Edits to a minibinder against a decapod L-fucosyltransferase

The target is L-fucosyltransferase from Decapoda: MENRSSELPDPVFVGFHIRRTDYKRFIKIRYGGRLPETAYYTRALSHYRTKFPDAAVFIVASDYLKYARSELDQYHDVFFSPGFSPGEDMALLASCNHSIITVGSYGFWSAYLAGGEVVYADVTSKIEYRFSRKIYEKSGLDNFIPLPID

The starting binder is: KIIEEESKLKDIKDIMKQLKELAKRIKKLEESDIFDEDEIEKLKKLAKKLKKKIKKNRKELIFFFLKR

Co-folded model of the target and the binder:
């Protein structure tokens, strides 16, 4: 629980979903064998820290919390879900004002439900992928912002 | 006052129930490797309704999670 003085702006909650379990063959085929890593996370954090200075608070949910903590636990503005059920973590993410997602439909729907900005990883797909930059742009999702993974 | 608090709790519980159902459907679609256009359309409609409910109840939802 965070105690903020009246001199600081009200917190802006940013849900940060990290999909990491990548051993399923179809995920590697769809994404060309690369998942977003440290460089993407750094860019995504910077985007919201710049946009909401002293106000951005990141709430992380992941299918691999050990990995997510190893990447992000160093930051004072980052907090972690304890690993609720998938539905409860989706509710947590959807309750945030804005979103950072990686890959997959779960992150997409969680961010769509939140209704704010959505920063997403711009991955190259070797086959048609429904949750990609091409589809988001064609769908008129103006609040979805691609960031490079490298 | 008590009635209003119970109505807000009911709305939060309803939102949580629908989100749990949505998450199950999404997981099934990802695991099947089959894109069911009818199921995707149903998910879009459910998600659109839920998005409105979540926006309406955002403060209570945030408070609910901060208590944990």
């Amino acid at each position: 629980m965070e105690n903020r003085s009246s001199e600081l702006p009200d917190p802006v909650f940013v849900g940060f979903h990290i999909r990491r379990t990548d051993y399923k063959r179809f995920i590697k085929i769809r994404y060309g064998g690369r998942l977003p890593e440290t460089a993407y996370y750094t860019r995504a954090l910077s985007h919201y820290r710049t946009k909401f200075p002293d106000a951005a608070v990141f709430i992380v949910a992941s299918d691999y919390l050990k990995y997510a903590r190893s990447e992000l636990d160093q930051y004072h503005d980052v907090f972690f879900s304890p690993g609720f059920s998938p539905g409860e973590d989706m509710a947590l993410l959807a309750s945030c004002n804005h979103s950072i997602i990686t890959v997959g439909s779960y992150g997409f729907w969680s961010a769509y439900l939140a209704g704010g900005e959505v920063v997403y990883a711009d991955v190259t797909s070797k086959i048609e992928y429904r949750f990609s930059r091409k589809i988001y742009e064609k769908s008129g999702l103006d609040n979805f912002i691609p960031l490079p993974i490298d | 006052k008590i009635i209003e608090e119970e109505s807000k709790l009911k709305d939060i519980k309803d939102i949580m129930k629908q989100l749990k159902e949505l998450a199950k459907r999404i997981k099934k679609l990802e695991e099947s490797d089959i894109f069911d256009e009818d199921e995707i359309e149903k998910l879009k409609k459910l998600a659109k309704k839920l998005k409105k409910k979540i926006k309406k109840n955002r403060k209570e939802l945030i408070f609910f999670f901060l208590k944990r």

All structures and binding effects here are model predictions, so experiments might show something different.

The first mutant carries I62L, which, per the model, probably leaves recognition of the target intact. In the binder's second helix, leucine rests against target F13 and S95 just as isoleucine does, suggesting that either branching pattern fits. The starting design remains the parent, the best design so far and the one that receives the next edit.

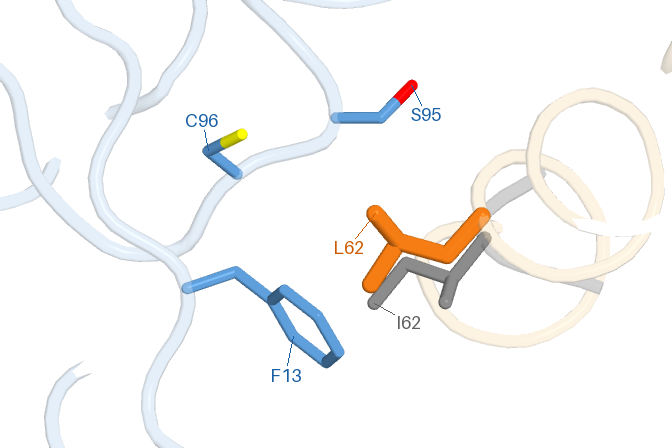
I62L beside target F13, S95 and C96, with the old side chain gray, the new one orange and target residues blue. Here and below, any dashes link polar atoms that lie close in one sampled model; only those that persist from model to model count as bonds in the text.

Predicted binding after R58H is far worse than the parent's. From the second helix, the binder's arginine hydrogen-bonds to the backbone of target A94, S95, C96 and A114. Histidine only grazes S95, and the binder shifts on the target. A short, mostly uncharged ring probably cannot replace a long, positive hydrogen-bond donor. The parent keeps R58.

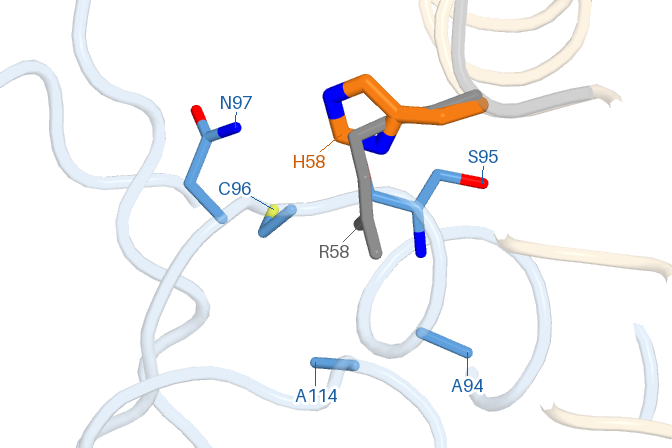
R58H with target A94, S95, C96 and A114.

According to the prediction, the E30M mutant binds far worse than the parent. This glutamate in the binder's first helix forms a salt bridge with target R19 and hydrogen-bonds to S105. Methionine does neither, merely brushing target S105 and Y106. The binder moves, and its distant R68 loses a salt bridge to target E88, so the carboxylate may help position the whole binder. The edit is dropped.

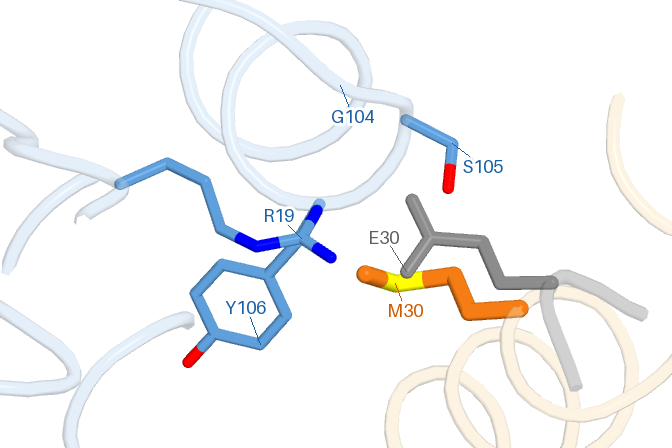
E30M with target R19, S105 and Y106.

D33N is predicted to be binding-neutral. The aspartate, in the loop between the binder's helices, makes only glancing contact with target F26, and asparagine has no lasting partner. Removing the charge probably costs little because it is not engaged in this parent. D33 stays.

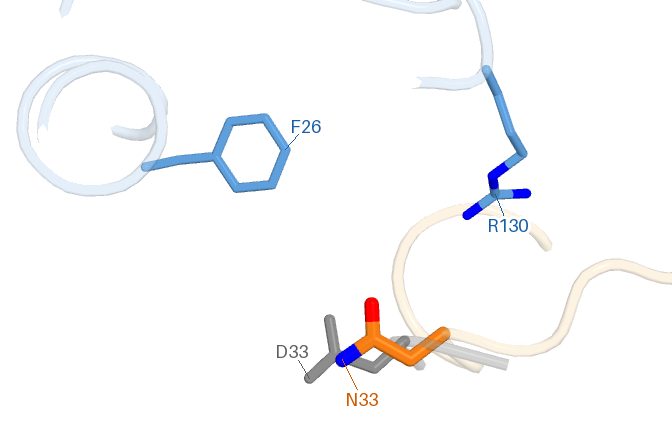
D33N with target F26 and R130.

Under A23V, the interface is expected to become stronger. Alanine in the binder's first helix lies against target P86 and M90, and valine keeps these contacts while also reaching Y106. Binder L22 loses its contact with M90, but the modest extra bulk seems to fill this nonpolar site better. The mutant becomes the parent.

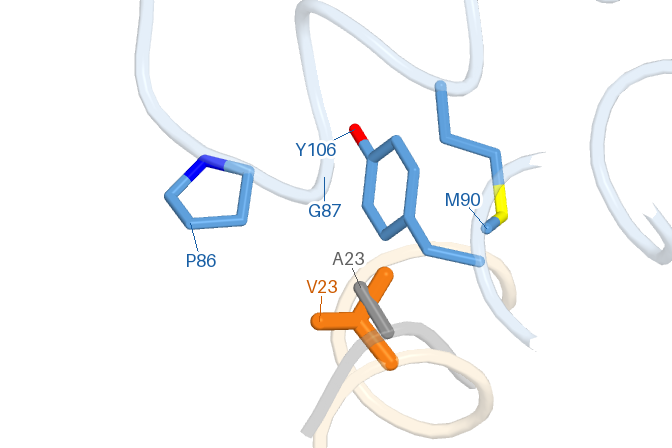
A23V with target P86, M90 and Y106.

As a result of F65M, predicted affinity rises. Near the end of the binder's second helix, methionine touches the same target residues as phenylalanine: F84, E88, A91 and L92. What changes is nearby, where binder L61 now meets target S95 and binder I62 meets C96. A flexible side chain may let the helix settle more closely than a rigid ring does. The new parent carries A23V/F65M.

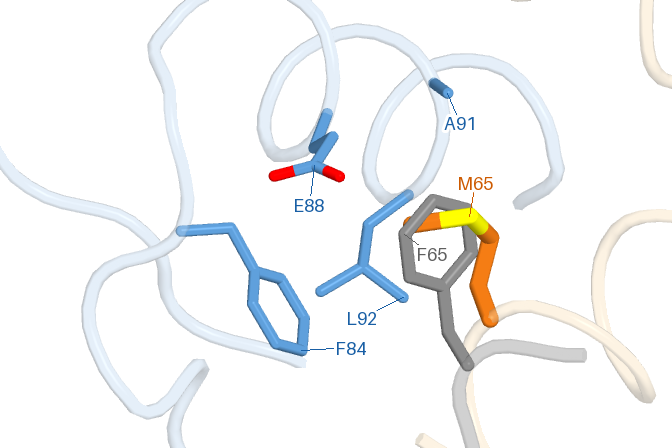
F65M with target F84, E88, A91 and L92.

Per the model, E30F/I62V probably impairs recognition severely. No reliable bound arrangement emerges, so the new contacts are unknown. Phenylalanine cannot reproduce the glutamate's polar bonds to target R19 and S105, while valine shortens the side chain facing F13, S95 and C96. Given E30M, the lost carboxylate is a plausible cause, but the edits are not separated. Neither is kept.

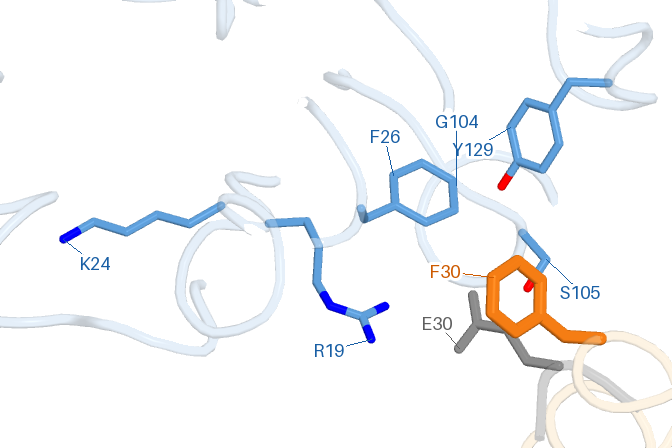
E30F with target R19, K24, F26 and S105.

Modelled binding after E30D/R58K is on par with the parent's. Aspartate keeps the hydrogen bond to target S105 and pairs with R130 in place of R19. Lysine still bonds to the backbone of target A94, C96 and A114, but only rests against S95, and binder I62 loses touch with C96. Both edits preserve charge, which may explain the tolerance. The parent is unchanged.

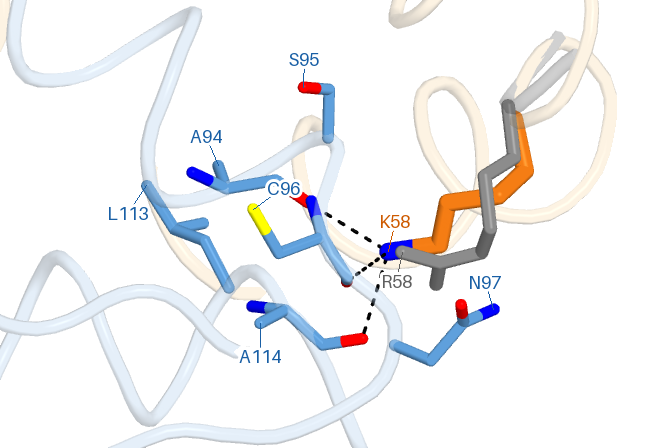
R58K with target A94, S95, C96 and A114.

According to the prediction, the F35W mutant binds about as well as the parent. In the binder's loop, phenylalanine lies against target R130, and the larger tryptophan extends to F131 as well. That added contact brings no evident benefit, a reminder that touching more of the target need not improve a design. F35 stays.

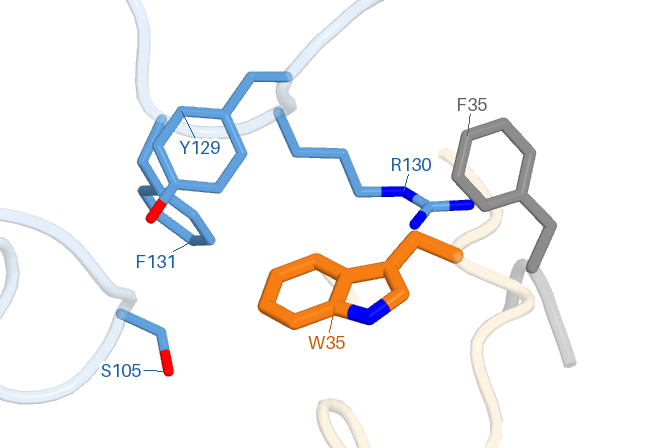
F35W with target R130 and F131.

E30T is a large predicted loss for binding. Threonine retains the hydrogen bond to target S105 but gives up the salt bridge with R19. Read alongside E30M and the tolerated aspartate mutant, this suggests that the hydrogen bond alone is insufficient and that this arginine-flanked site favors a negative charge. The edit is discarded.

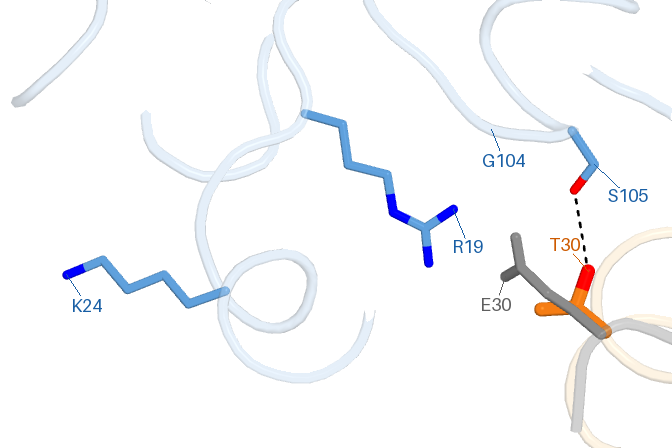
E30T with target R19, K24 and S105.

Under L19V, the modelled interface becomes neither stronger nor weaker. Valine in the binder's first helix keeps leucine's contacts with target M90 and A91 and adds G87. Binder L22 and K27 also come up against target L113 and P86, respectively, so small adjustments may compensate for the shorter nonpolar side chain. The parent retains leucine.

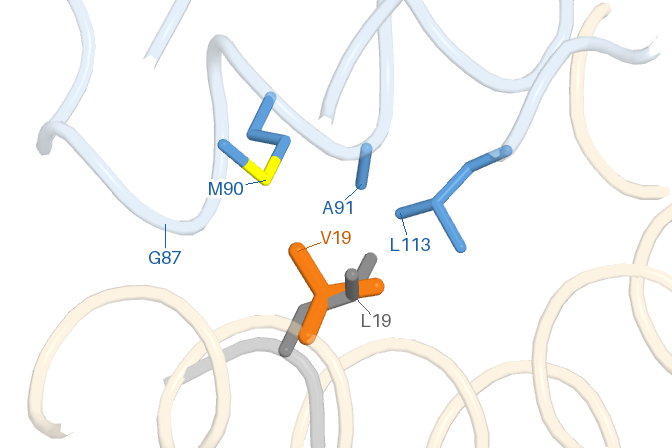
L19V with target G87, M90 and A91.

As a result of E30S/K51W, predicted affinity falls sharply. The model cannot place the binder with confidence, leaving no new contacts to interpret. Serine removes the charge that pairs with target R19, and tryptophan puts a bulky ring where the second helix's lysine lies along target Y112 and L113. The serine fits the pattern of neutral replacements for E30, though tryptophan may contribute. Both are dropped.

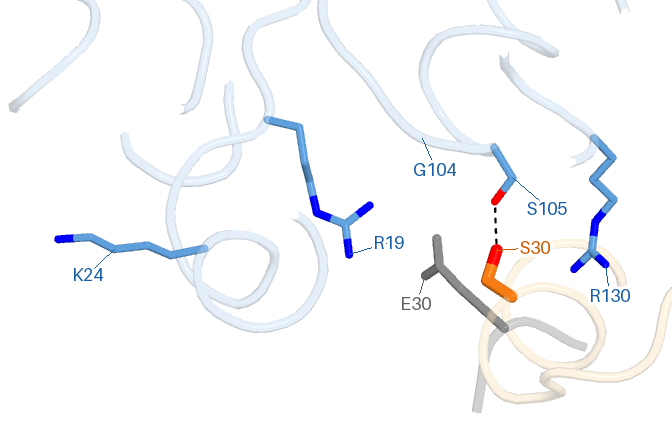
E30S with target R19, K24 and S105.

Per the model, V23M/L66W probably does serious harm to recognition. Methionine keeps valine's contacts and adds target G87. In the second helix, tryptophan leaves target F13, which leucine touches, for M1, I59 and F79. Binder R58 loses its hydrogen bond to target A94, and binder I62 parts from C96. Either larger side chain could be disturbing the fit, and neither is carried forward.

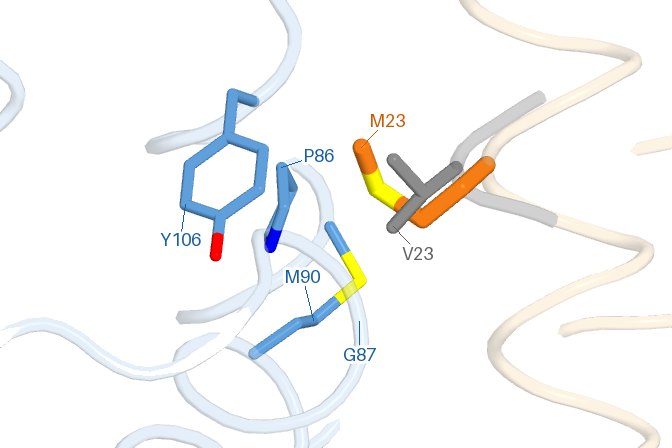
V23M with target P86, G87, M90 and Y106.

Computed binding after L61A is far worse than the parent's. Leucine in the second helix covers target S95, which alanine hardly reaches. Binder R58 loses its bond to target A94, while binder M16 and M65 lose contact with A91 and F84, respectively. New contacts, including a hydrogen bond from binder K51 to the backbone of target Y112, do not compensate. L61 seems to support the packing around it, and it stays.

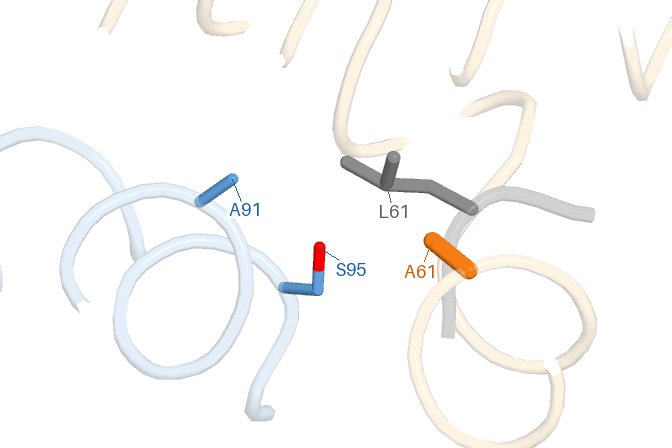
L61A with target A91 and S95.

According to the prediction, the K51A mutant binds much like the parent. Alanine still touches target L113 but no longer reaches Y112. The lysine forms no salt bridge with the target in the parent, so both its charge and its length appear dispensable here. With nothing gained, the parent is unchanged.

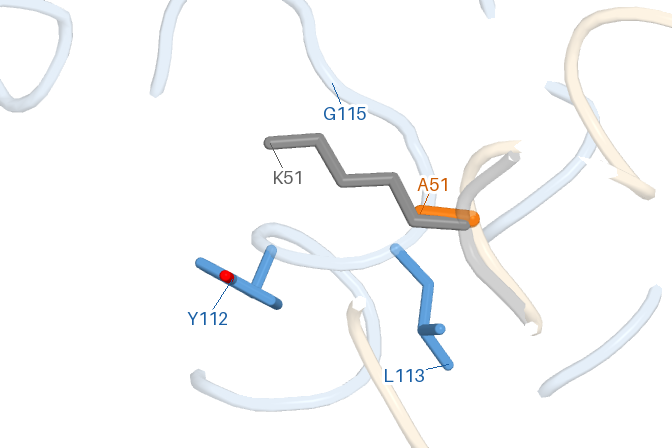
K51A with target Y112 and L113.

L19H/E30D is a large computed loss for binding. Histidine touches target G87, M90 and A91, while aspartate keeps the S105 hydrogen bond without the R19 salt bridge. Packing rearranges along both helices, with binder M16 leaving target A91 and binder I54 leaving L113. Since aspartate is tolerated alongside R58K, the polar histidine on a nonpolar surface is the likelier cause, although it is not tested alone. The pair is rejected.

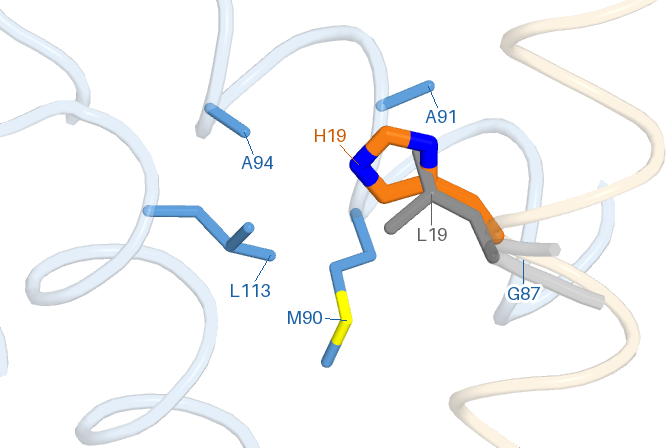
L19H with target G87, M90 and A91.

Under V23F, the interface is expected to become much weaker. The ring keeps valine's contacts with target P86, M90 and Y106 and adds G87. However, binder L19, I26 and I54 lose contact with target M90, S105 and L113, respectively, and a new salt bridge from binder K20 to target E88 does not make up for it. The site appears to have room for valine but little more, consistent with V23M/L66W. Valine stays.

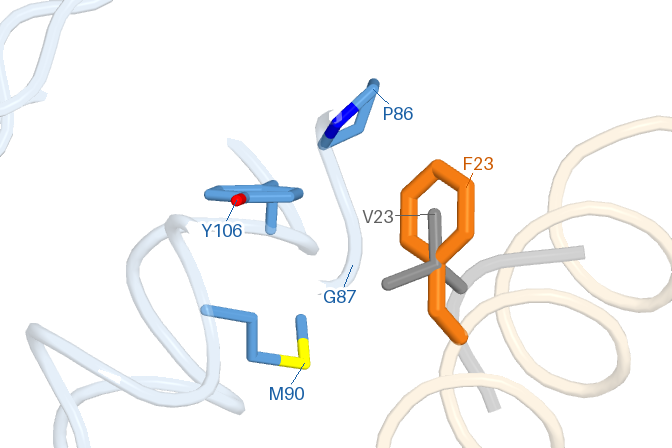
V23F with target P86, G87, M90 and Y106.

As a result of E30D/I34W, predicted affinity increases. Isoleucine in the binder's loop has no stable target contact, whereas tryptophan nestles against target S105, W109, R130 and F131. Aspartate keeps the S105 hydrogen bond but not the R19 salt bridge, and binder D33 and E37 form new salt bridges with target R30 and R130, respectively. In exchange, binder V23, I26 and F35 lose contact with target Y106, S105 and R130, respectively. The indole plausibly suits these aromatic and cationic neighbors, but the gain belongs to the pair, and both edits are kept.

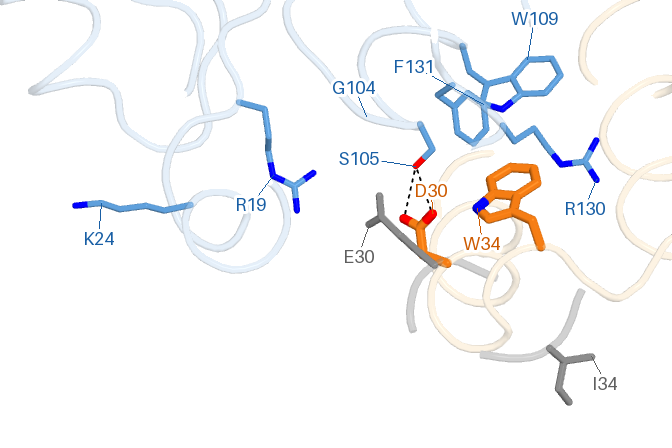
E30D/I34W with target R19, S105, W109, R130 and F131.

The best design overall carries A23V/E30D/I34W/F65M and is predicted to bind far better than the starting design, with a confidently modelled interface.

Its sequence is: KIIEEESKLKDIKDIMKQLKELVKRIKKLDESDWFDEDEIEKLKKLAKKLKKKIKKNRKELIFFMLKR

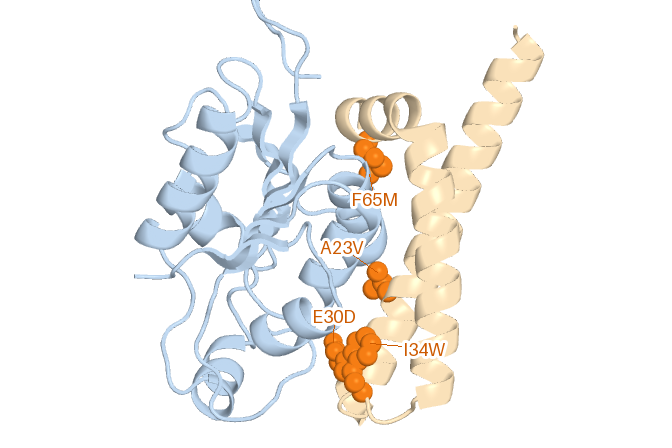
The whole final complex, with the target pale blue, the binder pale orange and side chains that differ from the start shown as orange spheres.

Against this target, the predictions favor nonpolar side chains of carefully matched size along both binder helices. Position 23 does best with valine against target P86 and M90, and position 19 accepts leucine or valine against M90 and A91. Position 61 favors leucine over alanine at target S95, position 62 takes isoleucine or leucine near F13, and position 65 prefers methionine to phenylalanine near F84 and L92.

The predictions also favor charged residues at key polar sites: a long, positive donor at binder position 58 for the target backbone around A94, C96 and A114, and a carboxylate at position 30 beside target S105. In the loop, tryptophan at position 34, together with D30, is favored against target W109, R130 and F131, with binder D33 and E37 supplying nearby salt bridges.

The changes to avoid, by these predictions, are a neutral residue at binder position 30, histidine at 58, an aromatic ring at 23, truncation at 61 and probably a polar ring at 19. Positions 35 and 51 appear more forgiving.